Side-chain substitutions in a minibinder against a GCN5-related N-acetyltransferase

The site on this GCN5-related N-acetyltransferase from Hyphomicrobiales posed a mixed chemical problem. Its helices and loops presented aromatic rings alongside basic side chains and exposed backbone groups, so a binder had to cover nonpolar surface without leaving polar atoms unpaired.

Target sequence: MTAFANAPRPLSEADDRDGFDCGRESLNAWFRWHPWANHVSGASRVNVMTDPKSHRIFGHVTLSACQIERAYLPKPQQCNQPDPVPVLLLGQLAVDKAYQGRGHAASLLQFALKSALRVAEIVGCVGVVTHPLDGGVRGFYARWGFRDLPFDPRRTMIIRMSELEQHFGVATG

Starting binder, 75 residues: DEDILDELLNENSPLHQRVAKKLAKKYKVKPDELYLFILSYDKKKKTVTANVFRYKQDKDGEYTNTFLGTEIIKV

The two are predicted to dock like this:
Amino acid sequence: MTAFANAPRPLSEADDRDGFDCGRESLNAWFRWHPWANHVSGASRVNVMTDPKSHRIFGHVTLSACQIERAYLPKPQQCNQPDPVPVLLLGQLAVDKAYQGRGHAASLLQFALKSALRVAEIVGCVGVVTHPLDGGVRGFYARWGFRDLPFDPRRTMIIRMSELEQHFGVATG
Amino acid sequence: DEDILDELLNENSPLHQRVAKKLAKKYKVKPDELYLFILSYDKKKKTVTANVFRYKQDKDGEYTNTFLGTEIIKV
Repeated sequence: MTAFANAPRPLSEADDRDGFDCGRESLNAWFRWHPWANHVSGASRVNVMTDPKSHRIFGHVTLSACQIERAYLPKPQQCNQPDPVPVLLLGQLAVDKAYQGRGHAASLLQFALKSALRVAEIVGCVGVVTHPLDGGVRGFYARWGFRDLPFDPRRTMIIRMSELEQHFGVATG
Repeated sequence: DEDILDELLNENSPLHQRVAKKLAKKYKVKPDELYLFILSYDKKKKTVTANVFRYKQDKDGEYTNTFLGTEIIKV
């Protein structure tokens, strides 16, 4: 069995986005119509995974600058935080149905989280947030360290930058 | 090259299952509780360095995590 995936990379204008189907129409529609304009404008940085043989895009994930209300954090975590709290939004995480079940979603997630650590070295950022579509998707993020923001009515999930440093670093002090 | 990392993170792959069983025995945990956070991949040595965590879901649905160690995994 030969390689099925190239490492995640930024979306390019020349990429063919037609035919992507992750099984969720909202994500399919977004990827069909919006990612290049968002990428170019800087509203969202879009990264993709491609099949090395066909060059087909089969996975994507975004990172964007974002803010959350300080009041949405657990009370001990609100201390000494600005309002709103600066975070990064992880969005549009999806893998094509034909490529699911092969670890690609976890790889895209870890790529995005490592990217967030690099951004946090030069930009103030408390953590990474995401807005999961349903309970099953929430379980995926929870297993990778995301936790609910207890007071956000949208049930946003967050992983704090300090926890990401522990996950991907070997020494903090 | 990247397929190896994806395969290692794919819980259904033979590679993941072999590594998870070995680490579960070492750390005295269940294989499905283990999560790997990949630090680096050495293509020449065919080794992956990863931080190993135990994630458990409690009765309230909340995940708890414990750092178990850093491992060099032959892939």

All structures and outcomes described here were predicted computationally, and none was measured.

In the starting model, the binder's first helix lay against the target's N-terminal loop and the helix bearing His104 and Ser107. The binder's three strands faced target residues including Gln110, Lys114, Arg143, Trp144, His167 and Phe168. Each variant was made from the best design so far, the incumbent, and compared with it. Substitutions always refer to the binder, and the residues named as contact partners belong to the target.

(1) Glu2Trp + Phe37Asp altered a first-helix residue that touched Asn6 and Ala7 and a first-strand ring that rested against Trp144, His167 and Phe168. Predicted affinity fell sharply, and the starting design remained the incumbent. The variant could not be placed reliably on the target. A carboxylate among aromatic rings was a plausible cause, although the two substitutions were not separated.

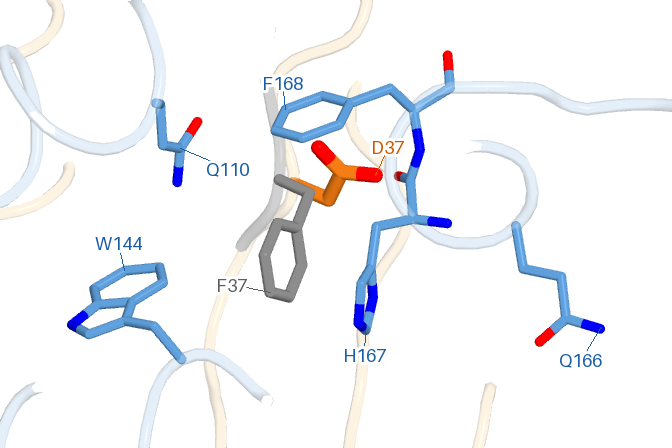
Phe37Asp laid onto the incumbent's pose near target Trp144, His167 and Phe168, with the old side chain gray, the new one orange and target residues blue. Each close-up shows one of several predicted models, with close polar atoms joined by dashes; the text goes by what most predictions agree on, which may be fewer bonds.

(2) Ile38Glu + Asn51Met changed two strand positions. The backbone of Ile38 had hydrogen-bonded to Gln110 and Lys114, while Asn51 had bonded to the target backbone at Gln166, His167 and Gly169. The pair was rejected with a large predicted loss. No dependable pose emerged. Methionine lacks the amide needed for those bonds, but the new charge at position 38 may also have mattered.

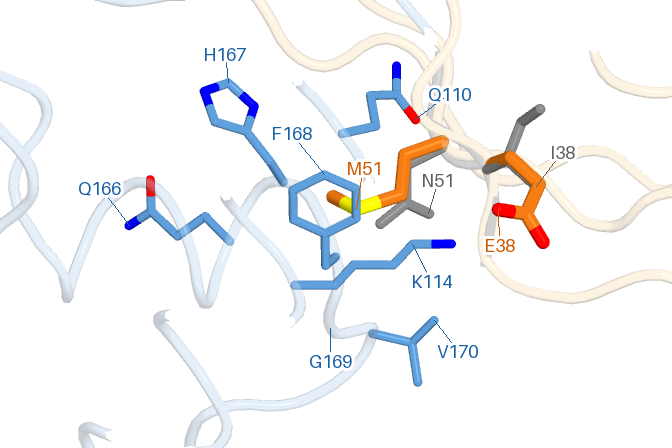
Ile38Glu + Asn51Met superimposed on the incumbent's pose, with target Gln110, Lys114 and Gln166 through Val170.

(3) Ile38Val + Asn65His shortened the residue whose backbone met Gln110 and Lys114, and replaced a third-strand amide bonded to Arg147. The combination was predicted to weaken binding and was dropped. With the pose uncertain, the missing methyl group and the new imidazole were both possible causes.

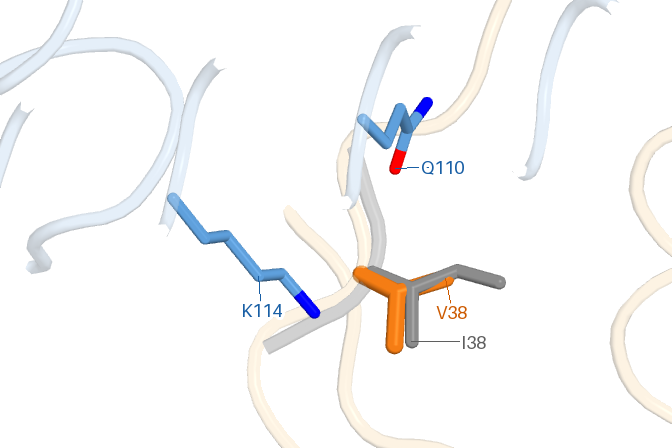
Ile38Val laid onto the incumbent's pose beside target Gln110 and Lys114.

(4) Phe53Tyr added a hydroxyl to a second-strand ring that leaned on His167. Predicted affinity fell, so phenylalanine stayed. The hydroxyl may have lacked room or a partner, but there was no trustworthy pose in which to check this.

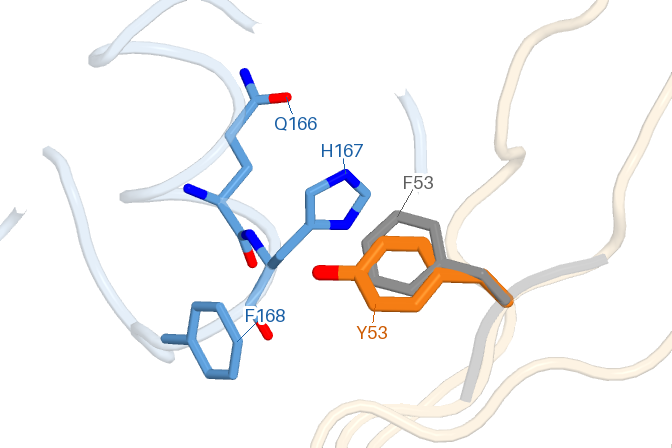
Phe53Tyr superimposed on the incumbent's pose near target Gln166, His167 and Phe168.

(5) Asn10Tyr + Asn51Gln replaced two asparagines. Asn10, in a loop, had bonded to the Gly101 backbone and touched Arg102, and Asn51 had bonded to the backbone around His167. The result was a predicted loss, and neither substitution was kept. The variant's placement was unresolved. Both positions may have suited a short amide, though their contributions could not be told apart.

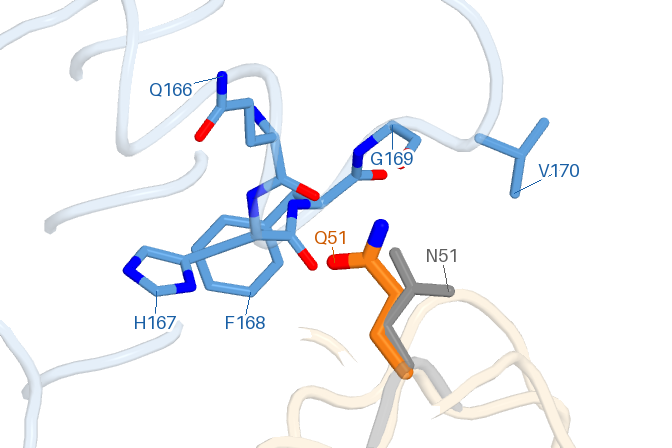
Asn51Gln laid onto the incumbent's pose alongside target Gln166 through Val170.

(6) Tyr35Leu replaced a first-strand residue that hydrogen-bonded to Arg143 and lay against both Arg143 and Trp144. It was predicted to strengthen binding greatly, and the variant became the incumbent. Leucine kept both packing contacts without the hydrogen bond. Elsewhere, binder Leu5 reached Phe4, Glu2 left Asn6 and Ala7, and Tyr55 left Gly145. A compact nonpolar side chain probably fitted the indole and the arginine's aliphatic stem better than the phenol had.

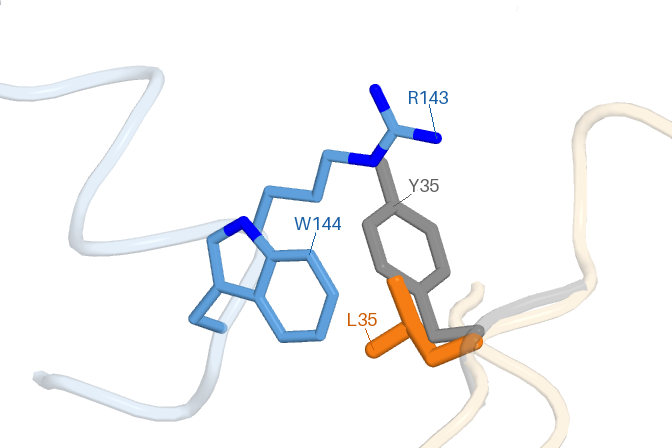
Tyr35Leu with target Arg143 and Trp144.

(7) Leu9Val shortened a first-helix side chain in contact with Ala106 and Ser107. Predicted affinity fell, and leucine was retained. Valine reached only Ala106. Binder Leu5 also lost Phe4, although Glu2 and Asp3 gained contacts with the target's N-terminal loop. Valine's shorter reach and lower helix propensity were likely contributors.

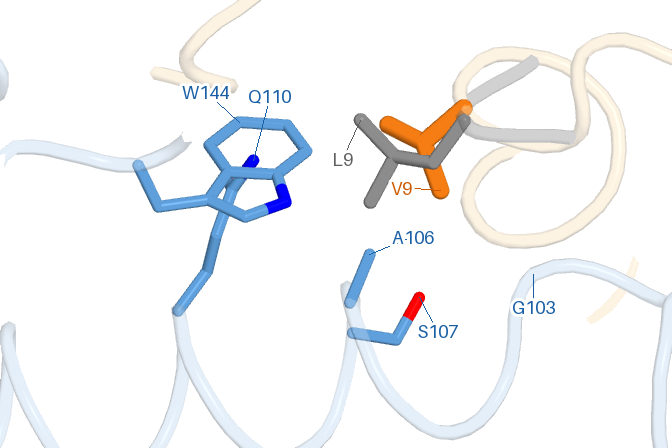
Leu9Val near target Ala106, Ser107 and Gln110.

(8) Asn10Phe put a ring at the loop position that bonded to the Gly101 backbone and touched Arg102. A predicted loss left the incumbent in place. Phenylalanine lay along Gly101, Arg102 and Gly103, and binder Leu9 gained Gln110, but the hydrogen bond disappeared. Broader packing apparently did not compensate for leaving that backbone group without its partner.

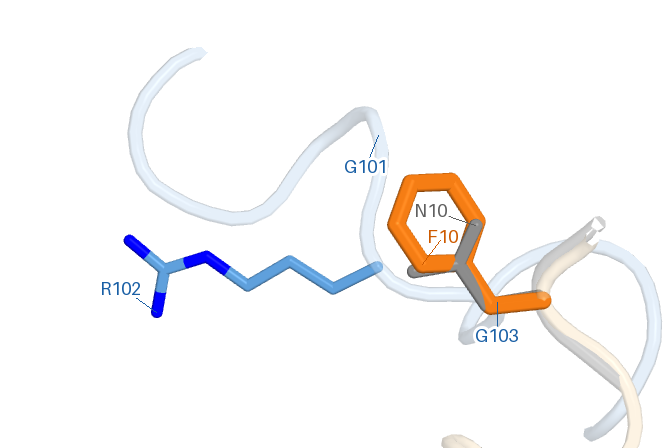
Asn10Phe beside target Gly101, Arg102 and Gly103.

(9) Tyr63Glu exchanged a third-strand ring resting on Ala142 for a carboxylate. This was predicted to weaken binding severely and was discarded. No reliable pose was obtained. The ring's packing may have been worth more than any attraction to the target's nearby arginines.

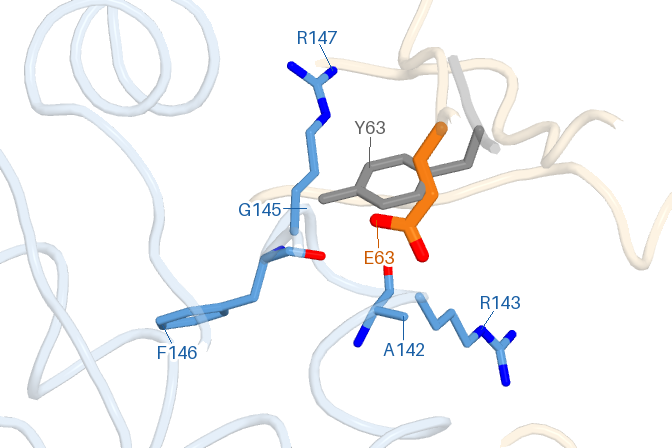
Tyr63Glu laid onto the incumbent's pose near target Ala142, Arg143 and Arg147.

(10) Asp6Ser + Phe67Lys changed the first helix and third strand. Asp6 had touched Gly103 and His104 and hydrogen-bonded to His104 and Ser107, while Phe67 had rested on Ala171. Predicted affinity rose, and both substitutions were carried forward. Serine preserved aspartate's contacts and added a bond from its backbone to Ser107, whereas lysine only grazed the target. Binder Glu2 regained Asn6, Leu5 lost Phe4, and Leu9 lost Ser107. Serine may have supplied the same bonds without the cost of partly burying a charge, but neither substitution was tested alone.

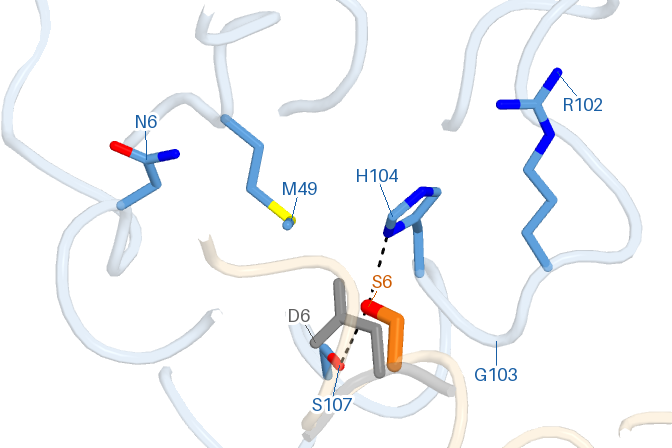
Asp6Ser with target Gly103, His104 and Ser107.

(11) Lys67Arg changed the basic residue that skimmed Gln166, Gly169 and Ala171. Predicted affinity was essentially unchanged, so lysine stayed. Arginine bonded to the Gly169 backbone and contacted Ala171, interactions perhaps offset by the cost of ordering a long side chain.

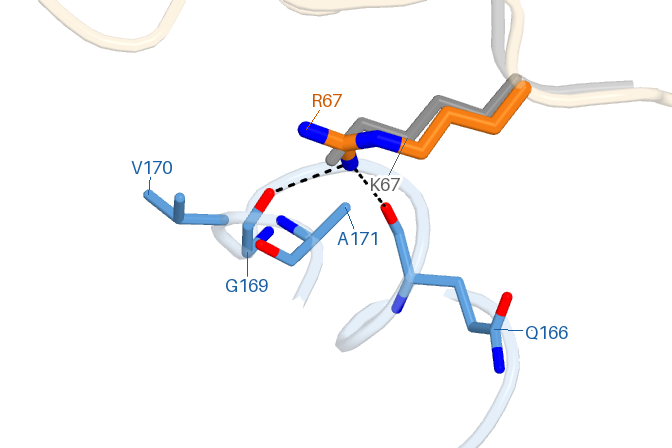
Lys67Arg near target Gln166, Gly169 and Ala171.

(12) Ile38Asn introduced an amide where the binder backbone bonded to Gln110 and Lys114. The predicted loss was large, and isoleucine was kept. Asparagine bonded to Lys114 and the Phe168 backbone and also packed against Phe168. However, its own backbone retained only the Gln110 bond, and binder Leu39 lost Phe168. The new polar contacts seemed to have displaced a more favorable arrangement of the strand.

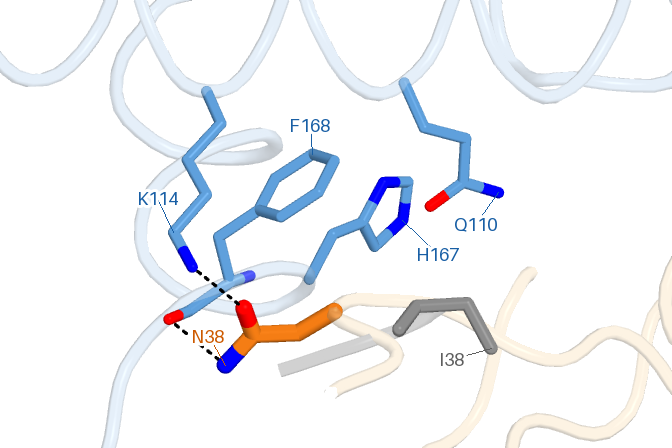
Ile38Asn among target Gln110, Lys114, His167 and Phe168.

(13) Leu34Ile + Tyr55Ala altered two strand residues near target Arg143, which Leu34 had scarcely reached and Tyr55 had pressed against. The pair gave a predicted gain and formed the new incumbent. Alanine made little contact, but the backbones of binder Ile34 and Asp32 now bonded to Arg143, and Tyr63 packed against it. Binder Leu9 gained Gln110, while Ser6 lost its backbone bond to Ser107. Removing the ring may have let the arginine approach the binder backbone, or isoleucine may have steadied the strand.

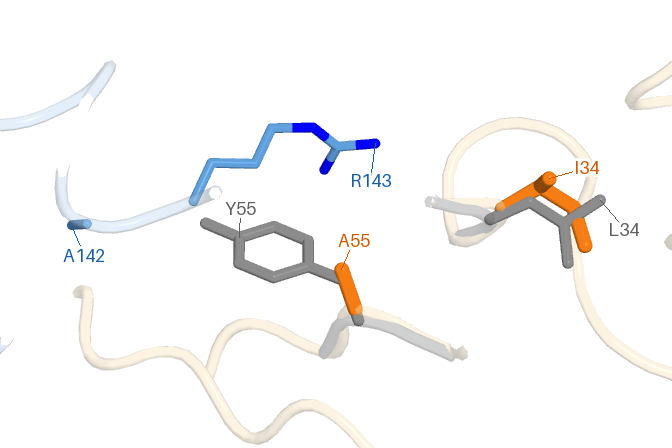
Leu34Ile + Tyr55Ala with target Ala142 and Arg143.

(14) Phe37Trp + Tyr41Leu enlarged the ring facing Trp144, His167 and Phe168 and replaced a first-strand residue that brushed Ala3. Predicted affinity held roughly level, and the pair was not adopted. Tryptophan kept all three partners and added Gln110 and Leu113, while leucine made no lasting contact. Binder Leu9 lost Gln110 and Asn65 lost a bond to the Arg143 backbone, so gains and losses may have cancelled.

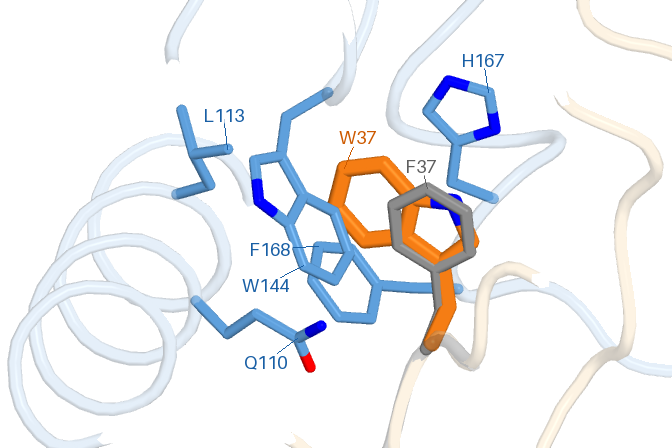
Phe37Trp among target Gln110, Leu113, Trp144, His167 and Phe168.

(15) Thr64Lys placed a charge at a third-strand position in marginal contact with Arg147. No appreciable change in binding was predicted, and threonine remained. Lysine had no consistent target partner, suggesting that it faced solvent.

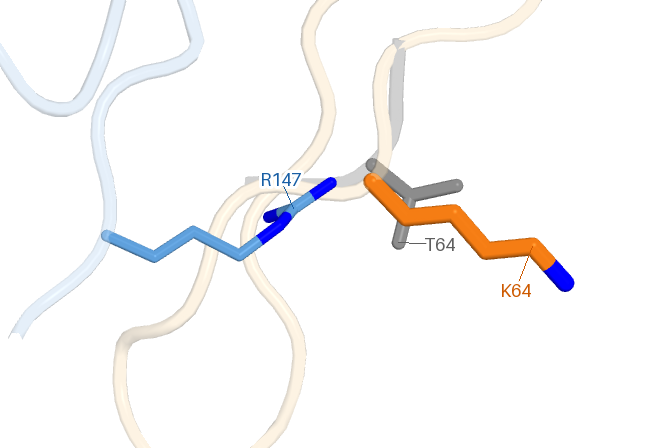
Thr64Lys near target Arg147.

(16) Phe37Tyr added a hydroxyl to the ring lying against Trp144, His167 and Phe168. Predicted affinity was about the same, and the incumbent stood. Tyrosine preserved the packing and bonded to His167 and the Trp144 backbone, while binder Asp3 gained contacts with Phe4 and Ala5. The new bonds may only have repaid the cost of removing the hydroxyl from water.

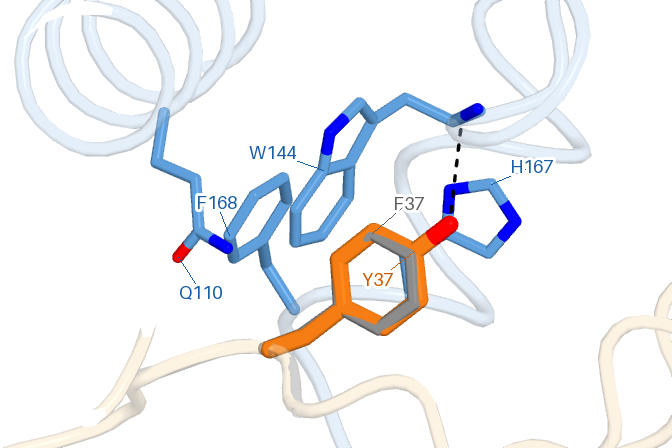
Phe37Tyr with target Trp144, His167 and Phe168.

The best design overall was variant 13, carrying Asp6Ser + Leu34Ile + Tyr35Leu + Tyr55Ala + Phe67Lys. Its interface was modelled with confidence, and its predicted affinity was far above that of the start.

Final sequence: DEDILSELLNENSPLHQRVAKKLAKKYKVKPDEILLFILSYDKKKKTVTANVFRAKQDKDGEYTNTKLGTEIIKV

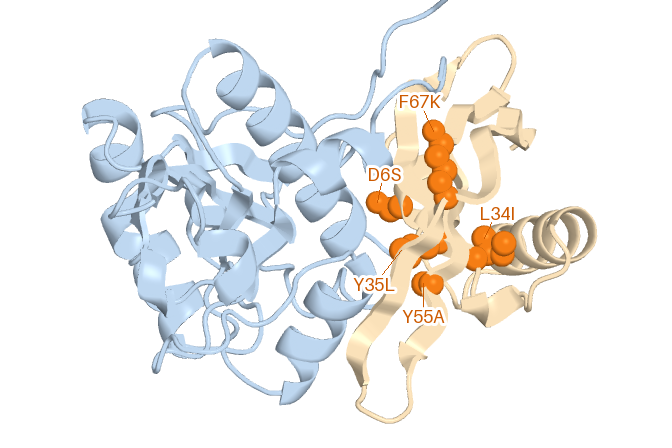
The whole final complex, with the target pale blue, the binder pale orange and the side chains that differ from the start as orange spheres.

Taken together, the predictions favored a largely nonpolar first strand on the binder. That meant leucine at 35 against Arg143 and Trp144, an aromatic ring at 37 among Trp144, His167 and Phe168, and isoleucine at 38 with its backbone bonded to Gln110 and Lys114. Around this strand they favored leucine at 9, phenylalanine at 53 and tyrosine at 63 for packing, and asparagine at 10 to bond with the target backbone. Serine at 6, asparagine at 51, isoleucine at 34, alanine at 55 and a basic residue at 67 had support only from paired substitutions.

The predictions disfavored acids in place of interface rings, polar side chains at 38, valine at 9, a ring at 10 and a hydroxyl at 53. Extra hydrogen bonds at 37 and 67 brought no predicted gain, suggesting that this site rewarded a good fit more than added contacts.